Designing an antibody Fv against a Bacillus YolD-like protein

A glutamate projecting from an acidic stretch of helix was the most distinctive residue of this site on the target, a YolD-like family protein from Bacillus. The binder was an antibody Fv, with residues numbered sequentially along each chain rather than by an antibody convention. All structures and binding effects described here were predicted by computation, and none was measured.

Target sequence: MLPEHVARLNPIIDEQQAEEFEAAIAYAMSVNKPLIFSIYESGVVNQLKGFTQYINYEKKMLHIKELSDDIHFVLLDDIVGVSYD

Starting design: VH: EVQLVESGGGLVQPGGSLRLSCAASGFPIYLGQVHWVRQSPGKGLEWVARISFLMQLKRYADSVKGRFTISADTSKNTAYLQMNSLRAEDTAIYYCSRSHADGVKQMGYWGQGTLVTVSS VL: DIQMTQSPILLSASVGDRVTITCRASQDINKKLAWYQQRTNGSPRLLIYSVSKLESGVPSRFSGSRSGTDFTLTISSLQPEDIADYYCQQSSNILFTFGAGTKVEIK

The two are predicted to dock like this:
């Protein structure tokens, strides 16, 4: 059974906003800067600050490393905000 | 060290086809977005198409929709613009450029351009 | 789509002059406006994004501002290397559009 991401749609963001997140992620990776991600899970938005280490394009999944060296696997569909600093 | 190099331009008759290439070096072509922008004397700069790899989407200007197709080969680090049913008004210098989204730095990386001439 | 009306078409000024180029959007585009420079025989170069943010390596004499749907590029003291065409560009909707361009020359 696939995880809940297959059954979830995030209606909060549109395609243009998602393209803006993609561009921000790409830029931050290019210059080795961390981002602050706002992540929606089950009705709650949590923030994660980290460096995107790898993008799995087949799964639309980011590998985000915190300053503590903990690694998080975050689906693009769960991201509702991206900002610098 | 980041470079984009366009190629494949040339002279073609109306109704013909041509494929442009945009070879990237210094960064992965699939990281972010790639655009094609053209420039003719009568129109200045005109955005033509973009591909967003993470979003898996392609967008086209109305003037080329249905005739042009943007694509990429990630193993060659190269983007393409397939141009079919060419018309005289498609005559222009074609540039590729990296990423264009508000809220982040817009690309400072543009190729040198490749000339497409559509005439009898 | 969104029309970008750019003026003037041609701007002649002296070295050291303050010059101003404007773009008017046909509808609200928020802050999704960029300015590009293109020198003769050169490729476009990003100067300003998000209305007023300078791209890295762009001289501080370049600035951008907004009043409603009117956007302005200012060069505080025109230099010989600023001879170029200048374009505004909106990215507010699916279809991106450029202004028609402003040619800046030194008399």
């Amino acid at each position: 059974m696939l995880p809940e991401h297959v059954a979830r749609l995030n209606p909060i963001i549109d395609e243009q906003q998602a393209e803006e997140f993609e561009a921000a992620i790409a830029y931050a990776m290019s210059v080795n800067k961390p981002l602050i991600f706002s992540i929606y899970e089950s009705g709650v938005v949590n923030q994660l600050k980290g460096f995107t280490q790898y993008i799995n394009y087949e799964k639309k999944m980011l590998h985000i490393k915190e300053l503590s060296d903990d690694i998080h696997f975050v689906l693009l569909d769960d991201i509702v905000g991206v900002s610098y600093d | 060290e980041v470079q984009l190099v366009e190629s494949g331009g040339g002279l073609v008759q109306p109704g013909g086809s041509l494929r442009l290439s945009c070879a990237a070096s210094g960064f992965p072509i699939y990281l972010g977005q790639v655009h094609w922008v053209r420039q003719s004397p009568g129109k200045g700069l005109e955005w033509v198409a973009r591909i967003s790899f993470l979003m898996q989407l392609k967008r086209y200007a109305d003037s080329v929709k249905g005739r042009f197709t943007i694509s990429a080969d990630t193993s060659k680090n190269t983007a393409y613009l397939q141009m079919n049913s060419l018309r005289a008004e498609d005559t222009a210098i074609y540039y590729c450029s990296r990423s264009h989204a508000d809220g982040v730095k817009q690309m400072g990386y543009w190729g040198q351009g490749t000339l497409v001439t559509v005439s009898s | 789509d969104i029309q970008m009306t750019q003026s003037p078409i041609l701007l002649s000024a002296s070295v050291g002059d303050r010059v101003t180029i404007t773009c008017r959007a046909s509808q609200d585009i928020n802050k999704k406006l960029a300015w590009y420079q293109q020198r003769t025989n050169g490729s476009p170069r990003l100067l300003i994004y998000s209305v007023s943010k300078l791209e890295s390596g762009v001289p501080s004499r370049f600035s951008g501002s907004r009043s409603g749907t009117d956007f302005t590029l200012t060069i505080s003291s025109l230099q010989p290397e600023d001879i170029a065409d200048y374009y505004c560009q909106q990215s507010s909707n699916i279809l991106f559009t450029f202004g028609a361009g402003t040619k800046v020359e030194i008399k």

That glutamate, target Glu19, began in a salt bridge with heavy-chain Arg50 and was hydrogen-bonded to heavy-chain Ser52 and Gln33. The heavy-chain CDR-H2 backbone engaged target Glu22, while the light chain reached target Gln16 and Glu20. Each candidate was built on and compared with the reference, meaning the best design so far, initially the starting design.

1. Light-chain Ser91Pro, Ser92Tyr and Asn93Arg together decreased predicted affinity. In the reference, these CDR-L3 residues lay beside target Gln16, with the backbone of position 92 hydrogen-bonded to it. The candidate could not be placed reliably on the target. Proline restricts backbone shape and may have disturbed that bond, but the two larger side chains could equally have been responsible.

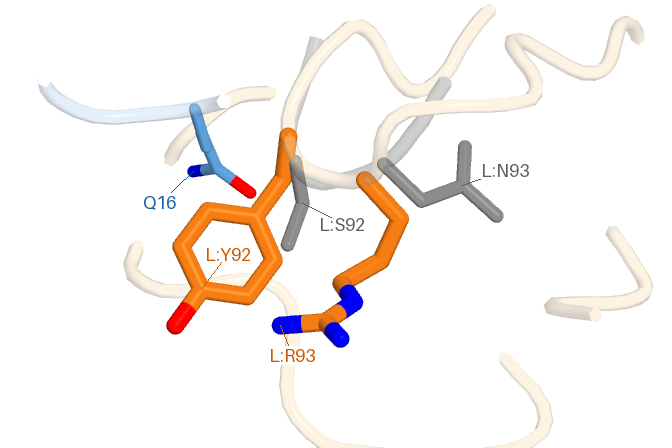
Light-chain Ser92Tyr and Asn93Arg are shown near target Gln16, with old side chains in gray, new ones in orange and target residues in blue. Only one of the repeated predictions is pictured each time, with dashes for its possible hydrogen bonds; a bond that most other predictions lack is treated as absent in the text.

2. With light-chain Ile94Ser, computed binding went down sharply. The CDR-L3 isoleucine had only grazed target Gln16, and the candidate had no dependable pose, so direct contacts did not explain the loss. Its nonpolar bulk may have supported neighbouring loops in a way that a small polar residue could not.

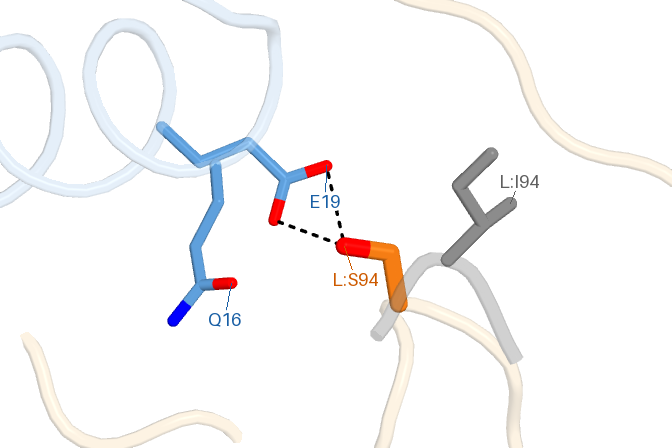
Light-chain Ile94Ser is shown with target Gln16 and Glu19.

3. Heavy-chain Arg50Lys, in CDR-H2, ranked worse than the reference. Arginine had formed the salt bridge to target Glu19, and with lysine the binding mode became uncertain. Since both are positive, charge alone was apparently insufficient. Arginine reaches farther, and its flat guanidinium group probably matched the carboxylate better.

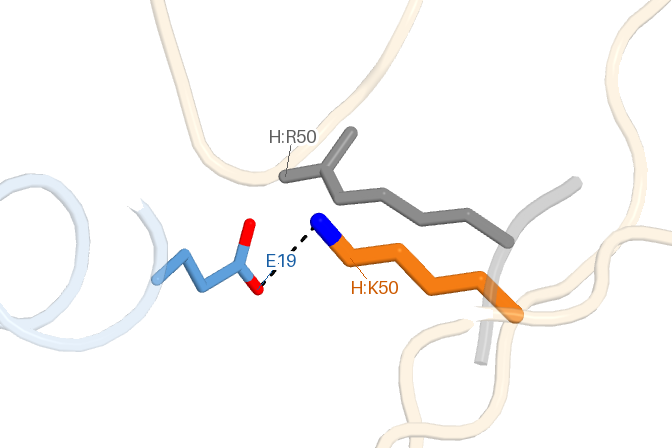
Heavy-chain Arg50Lys is shown beside target Glu19.

4. The predicted effect of heavy-chain Gln33Leu, Ser52Arg and Leu57Ile was negative. All the original residues had met target Glu19: the glutamine bonded to its backbone, the serine to its side chain, and the leucine rested against it and target Glu15. No reliable complex emerged. Leucine cannot make a side-chain hydrogen bond, and arginine may have been too large for the serine's place, although neither substitution was tested alone.

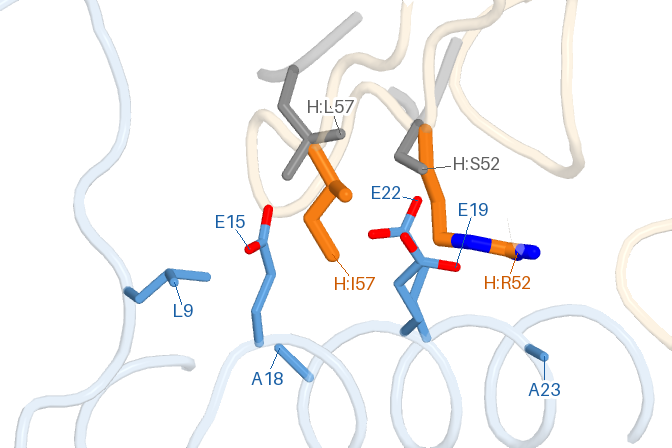
Heavy-chain Ser52Arg and Leu57Ile appear among target Glu15, Ala18, Glu19 and Glu22.

5. Heavy-chain Gly32Leu and Lys105Tyr, combined with light-chain Lys32Tyr, greatly decreased predicted affinity. The glycine had lightly touched target Glu22 and Ala26, heavy-chain Lys105 had lacked a stable partner, and the light-chain lysine had paired with target Glu20. The candidate's placement was unresolved. A leucine where there had been no side chain might have crowded CDR-H1, but this comparison could not separate the substitutions.

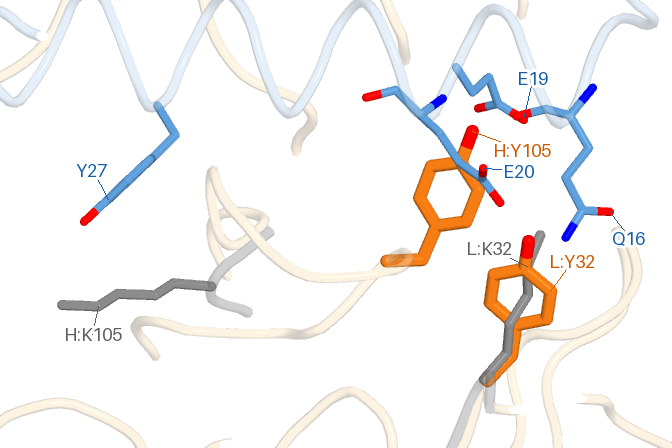
Heavy-chain Lys105Tyr and light-chain Lys32Tyr are overlaid on the earlier design's pose, with target Gln16, Glu19, Glu20 and Tyr27.

6. A candidate carrying heavy-chain Gln33Asn and Gly103His with light-chain Ile94Gln ranked worse. The original glutamine had bonded to the backbone of target Glu19, while the glycine and isoleucine had brushed target Tyr84 and Gln16, respectively. The new contacts could not be established. Asparagine may have been too short to keep the bond, or the loss of nonpolar bulk at light-chain position 94 may again have mattered.

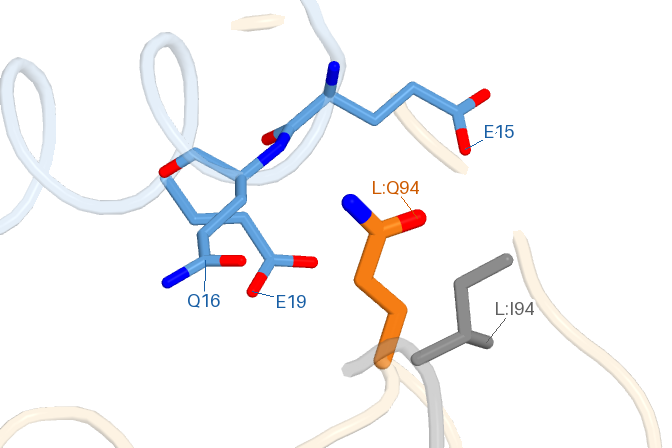
Light-chain Ile94Gln is shown near target Glu15, Gln16 and Glu19.

7. Light-chain Lys32Tyr alone left computed binding about the same. In place of the CDR-L1 salt bridge to target Glu20, tyrosine hydrogen-bonded to that glutamate and lay against it and target Gln16. Heavy-chain Met55 also gained contact with target Glu22. The new interactions seemed to offset the lost charge pair, and the substitution was not kept.

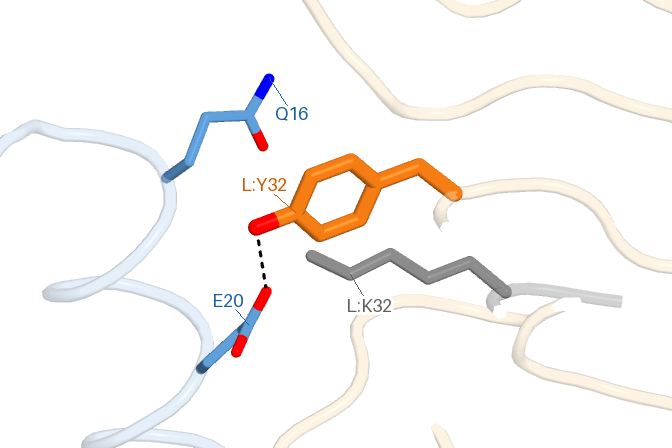
Light-chain Lys32Tyr is drawn with target Gln16 and Glu20.

8. The predicted effect of light-chain Asn93Ser was essentially neutral. Both small polar side chains made only glancing contact with target Gln16, suggesting that this exchange in CDR-L3 had little to gain or lose. The starting design remained the reference.

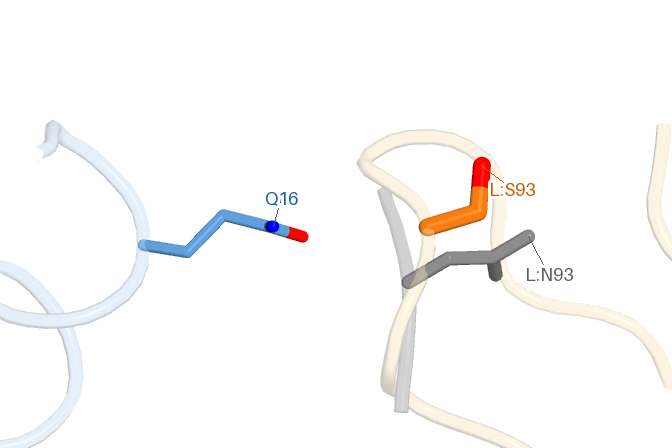
Light-chain Asn93Ser appears beside target Gln16.

9. Heavy-chain Tyr30Phe and Leu57Phe with light-chain Ser91Arg ranked far worse. The tyrosine had rested on target Tyr57, the leucine on target Glu15 and Glu19, and the serine had just reached target Gln16. Without a trustworthy structure, the cause stayed open. Phenylalanine at heavy-chain position 57 or arginine in CDR-L3 may have needed more room than the helix allowed.

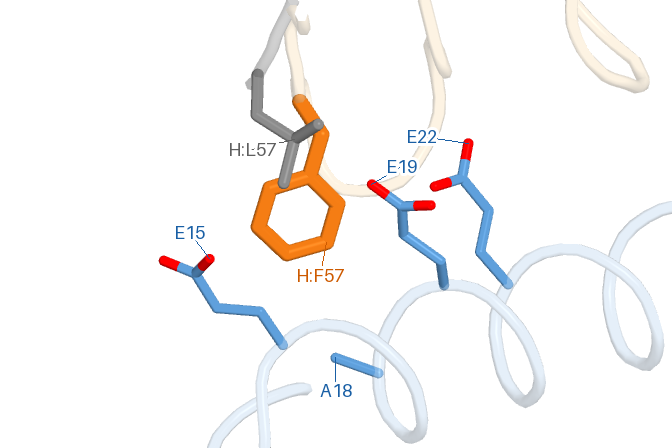
Heavy-chain Leu57Phe is shown with target Glu15, Ala18, Glu19 and Glu22.

10. Heavy-chain Leu31Ala sent computed binding down steeply. This CDR-H1 leucine had covered target Ala26 and Met29, and the alanine candidate found no well-defined pose. Alanine's methyl group buries much less surface, so the result suggested that this nonpolar patch was an important anchor beside the acidic residues.

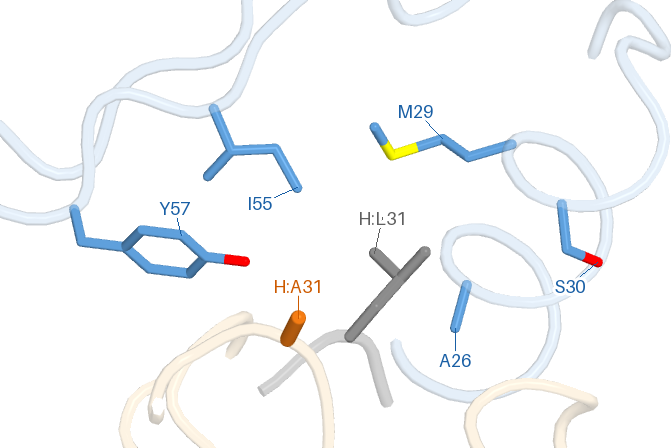
Heavy-chain Leu31Ala is shown among target Ala26, Met29, Ser30, Ile55 and Tyr57.

11. Heavy-chain Tyr30Asn, Phe53Tyr and Ala101Ile greatly increased predicted affinity. Heavy-chain Asn30 kept the packing and backbone bond to target Tyr57 and added a side-chain hydrogen bond. Heavy-chain Tyr53 also leaned on that ring while retaining its backbone bond to target Glu22. In CDR-H3, isoleucine reached target Tyr27, whereas alanine had made no lasting contact. Elsewhere, heavy-chain Leu31 and Leu54 gained target Ile55, and heavy-chain Gly32 made a backbone bond to target Glu22; heavy-chain Leu31 left target Met29, and heavy-chain Met55 left target Glu19. Fuller coverage of the target's aromatic rings plausibly helped, though no single substitution could be credited. All three entered the new reference.

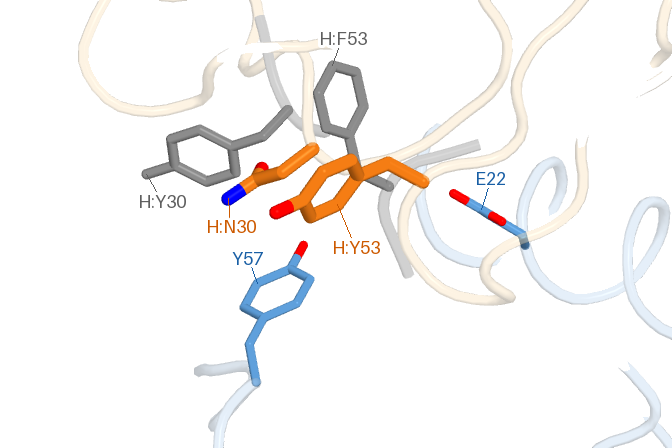
Heavy-chain Tyr30Asn and Phe53Tyr are drawn with target Glu22 and Tyr57.

12. With heavy-chain Val104Pro, computed binding went up. The CDR-H3 valine had made no persistent contact, whereas proline settled against target Glu19, Glu20 and Ala23. Its ring may have held the loop in a shape that fitted the helix. The salt bridge from light-chain Lys32 to target Glu20 disappeared, again suggesting that it was dispensable. Proline was carried forward.

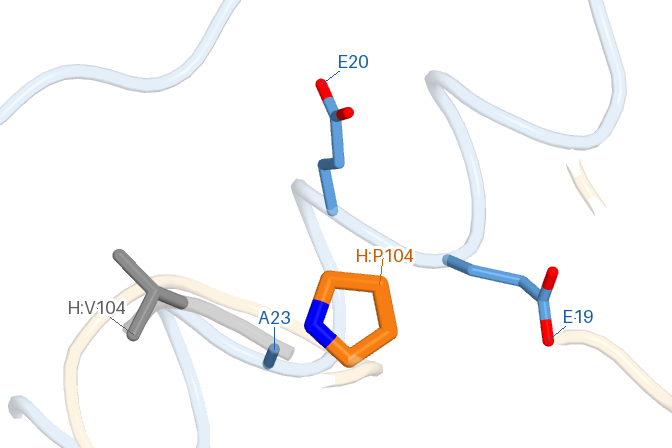
Heavy-chain Val104Pro is shown near target Glu19, Glu20 and Ala23, with the old binder overlaid on the new pose.

13. Heavy-chain Asp102Phe had a strongly negative predicted effect. The CDR-H3 aspartate had only skimmed target Tyr84, and phenylalanine found no steady partner, while heavy-chain Met55 lost contact with target Leu76. These modest changes did not account for so large a drop. The aspartate may have helped shape the loop, or the position may have been too exposed for a hydrophobic ring.

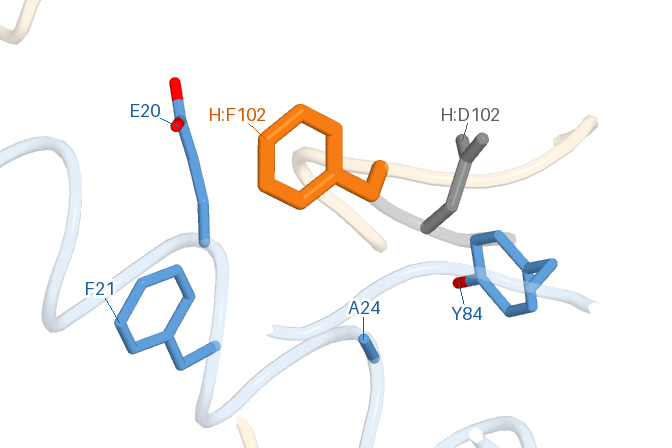
Heavy-chain Asp102Phe appears with target Glu20, Phe21, Ala24 and Tyr84.

14. After heavy-chain Leu31Lys, Arg98Leu and Ile101Leu, predicted affinity decreased sharply. In the reference, the leucine had nestled among target Ile25, Ala26 and Ile55, the arginine had grazed target Ala26, and the isoleucine had met target Tyr27. The candidate gave no convincing arrangement. Putting a charge into the nonpolar patch was a plausible cause, consistent with the alanine result at heavy-chain position 31, but the other substitutions may have contributed.

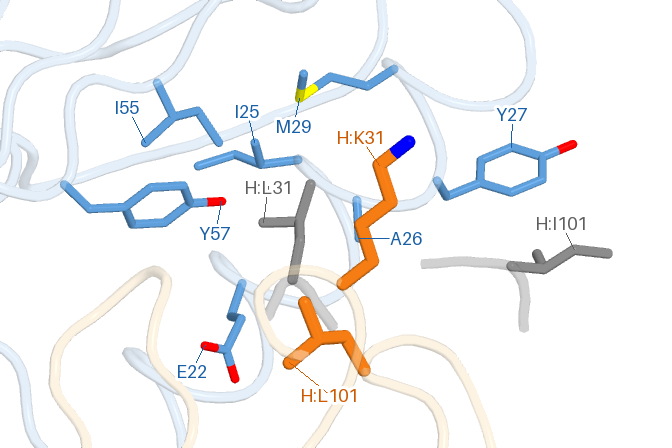
Heavy-chain Leu31Lys and Ile101Leu are shown with target Ile25, Ala26, Tyr27 and Ile55.

15. The combination of heavy-chain Leu31Phe, Leu54Phe and Pro104Ile ranked far worse. Both leucines had touched target Ile55, with heavy-chain Leu54 also contacting target Glu22, Tyr57 and Leu76, and the proline had lain against the helix. Where the replacements sat was uncertain. All were nonpolar, which pointed to shape: the rings may have overfilled the patch, or CDR-H3 may have loosened without proline.

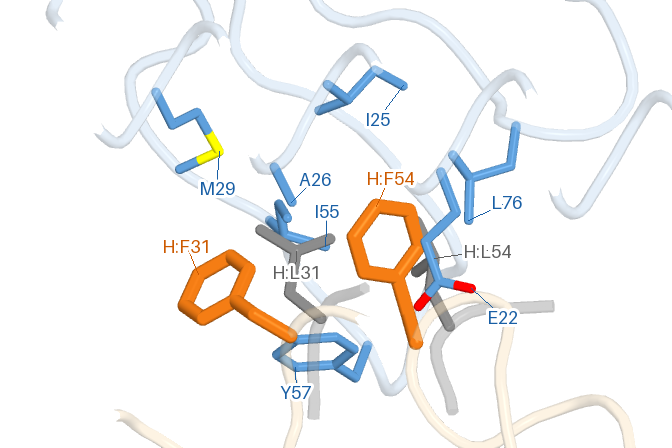
Heavy-chain Leu54Phe and Leu31Phe appear among target Glu22, Ile25, Ala26, Ile55, Tyr57 and Leu76.

16. Heavy-chain Met55Leu caused a large decrease in predicted affinity. The CDR-H2 methionine had contacted target Ala18, Glu22 and Leu76, with a backbone bond to Glu22. Leucine stayed on the helix at target Ala18, Glu19 and Glu22, losing both Leu76 and that bond. Heavy-chain Asn30 lost its side-chain bond to target Tyr57, heavy-chain Leu31 left target Ile25, and heavy-chain Gln33 switched from the backbone of target Glu19 to its side chain. A new bond from heavy-chain Ser52 to target Glu22 and the restored light-chain Lys32 salt bridge evidently did not compensate. Methionine's unbranched reach probably allowed a better seating of the whole interface.

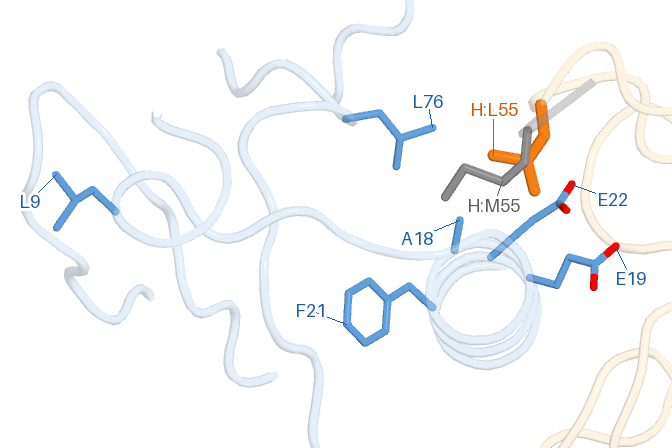
Heavy-chain Met55Leu is drawn with target Ala18, Glu19, Phe21, Glu22 and Leu76.

17. For heavy-chain Lys105Tyr alone, the predicted effect was positive. The CDR-H3 lysine had scarcely reached target Gln16, whereas tyrosine lay against target Gln16 and Glu19 and hydrogen-bonded to the latter. Heavy-chain Arg50 added packing against target Glu19, while heavy-chain Arg59 lost packing against target Glu15 but kept its salt bridge. A well-placed ring and hydroxyl apparently offered more than an unpaired charge. The substitution was kept. Together with candidate 7, it cast suspicion on heavy-chain Gly32Leu in candidate 5, although the reference had since changed.

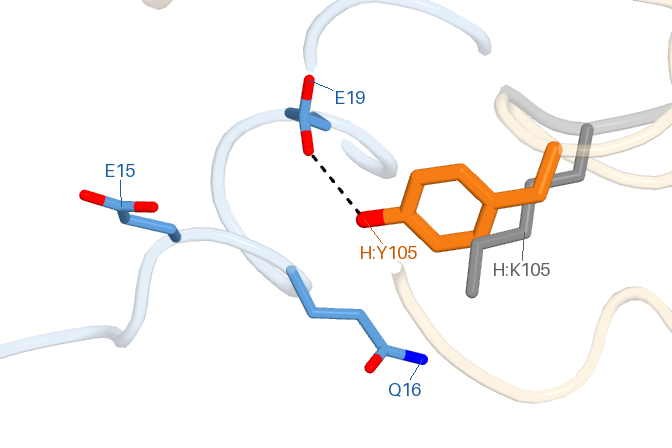
Heavy-chain Lys105Tyr is shown with target Glu15, Gln16 and Glu19.

Candidate 17 was the best design overall, carrying heavy-chain Tyr30Asn, Phe53Tyr, Ala101Ile, Val104Pro and Lys105Tyr with an unchanged light chain. It ranked far better than the starting design, and its interface was predicted with confidence.

Final design: VH: EVQLVESGGGLVQPGGSLRLSCAASGFPINLGQVHWVRQSPGKGLEWVARISYLMQLKRYADSVKGRFTISADTSKNTAYLQMNSLRAEDTAIYYCSRSHIDGPYQMGYWGQGTLVTVSS VL: DIQMTQSPILLSASVGDRVTITCRASQDINKKLAWYQQRTNGSPRLLIYSVSKLESGVPSRFSGSRSGTDFTLTISSLQPEDIADYYCQQSSNILFTFGAGTKVEIK

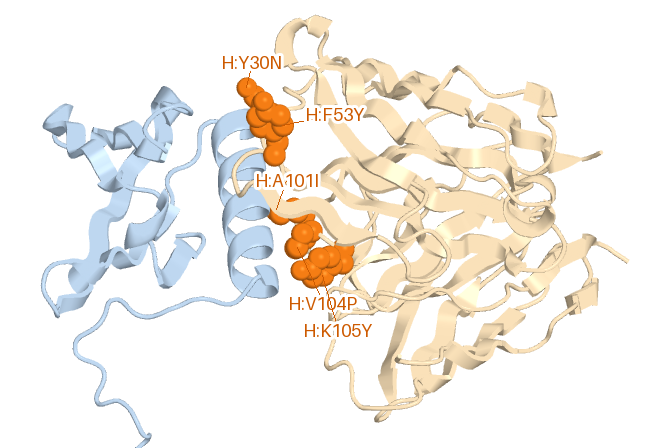
The final complex is shown with the target in pale blue, the binder in pale orange and the side chains that differ from the start as orange spheres.

On the target's acidic helix, the predictions favored precisely placed polar groups. Target Glu19 was held by heavy-chain Arg50, Ser52, Gln33 and Tyr105, and target Glu22 by the backbone of heavy-chain Gly32 and positions 53 to 55. Heavy-chain Arg59 paired with target Glu15, and the light-chain Ser92 backbone met target Gln16.

Around that polar centre, the predictions favored closely fitted side chains on the heavy chain: leucines at 31 and 54 for the patch around target Ile55, methionine at 55 reaching target Leu76, and proline at 104 against the helix. Heavy-chain Asn30 and Tyr53 at target Tyr57, with heavy-chain Ile101 at target Tyr27 and Tyr84, were favored as a group.

The clearest things to avoid, by these predictions, were shrinking heavy-chain Leu31, replacing heavy-chain Asp102 with phenylalanine or light-chain Ile94 with serine despite their sparse contacts, and treating lysine as equivalent to heavy-chain Arg50 or leucine as equivalent to heavy-chain Met55. Extra bulk or charge at heavy-chain positions 31, 32, 52 and 54 was also disfavored, though only in combinations.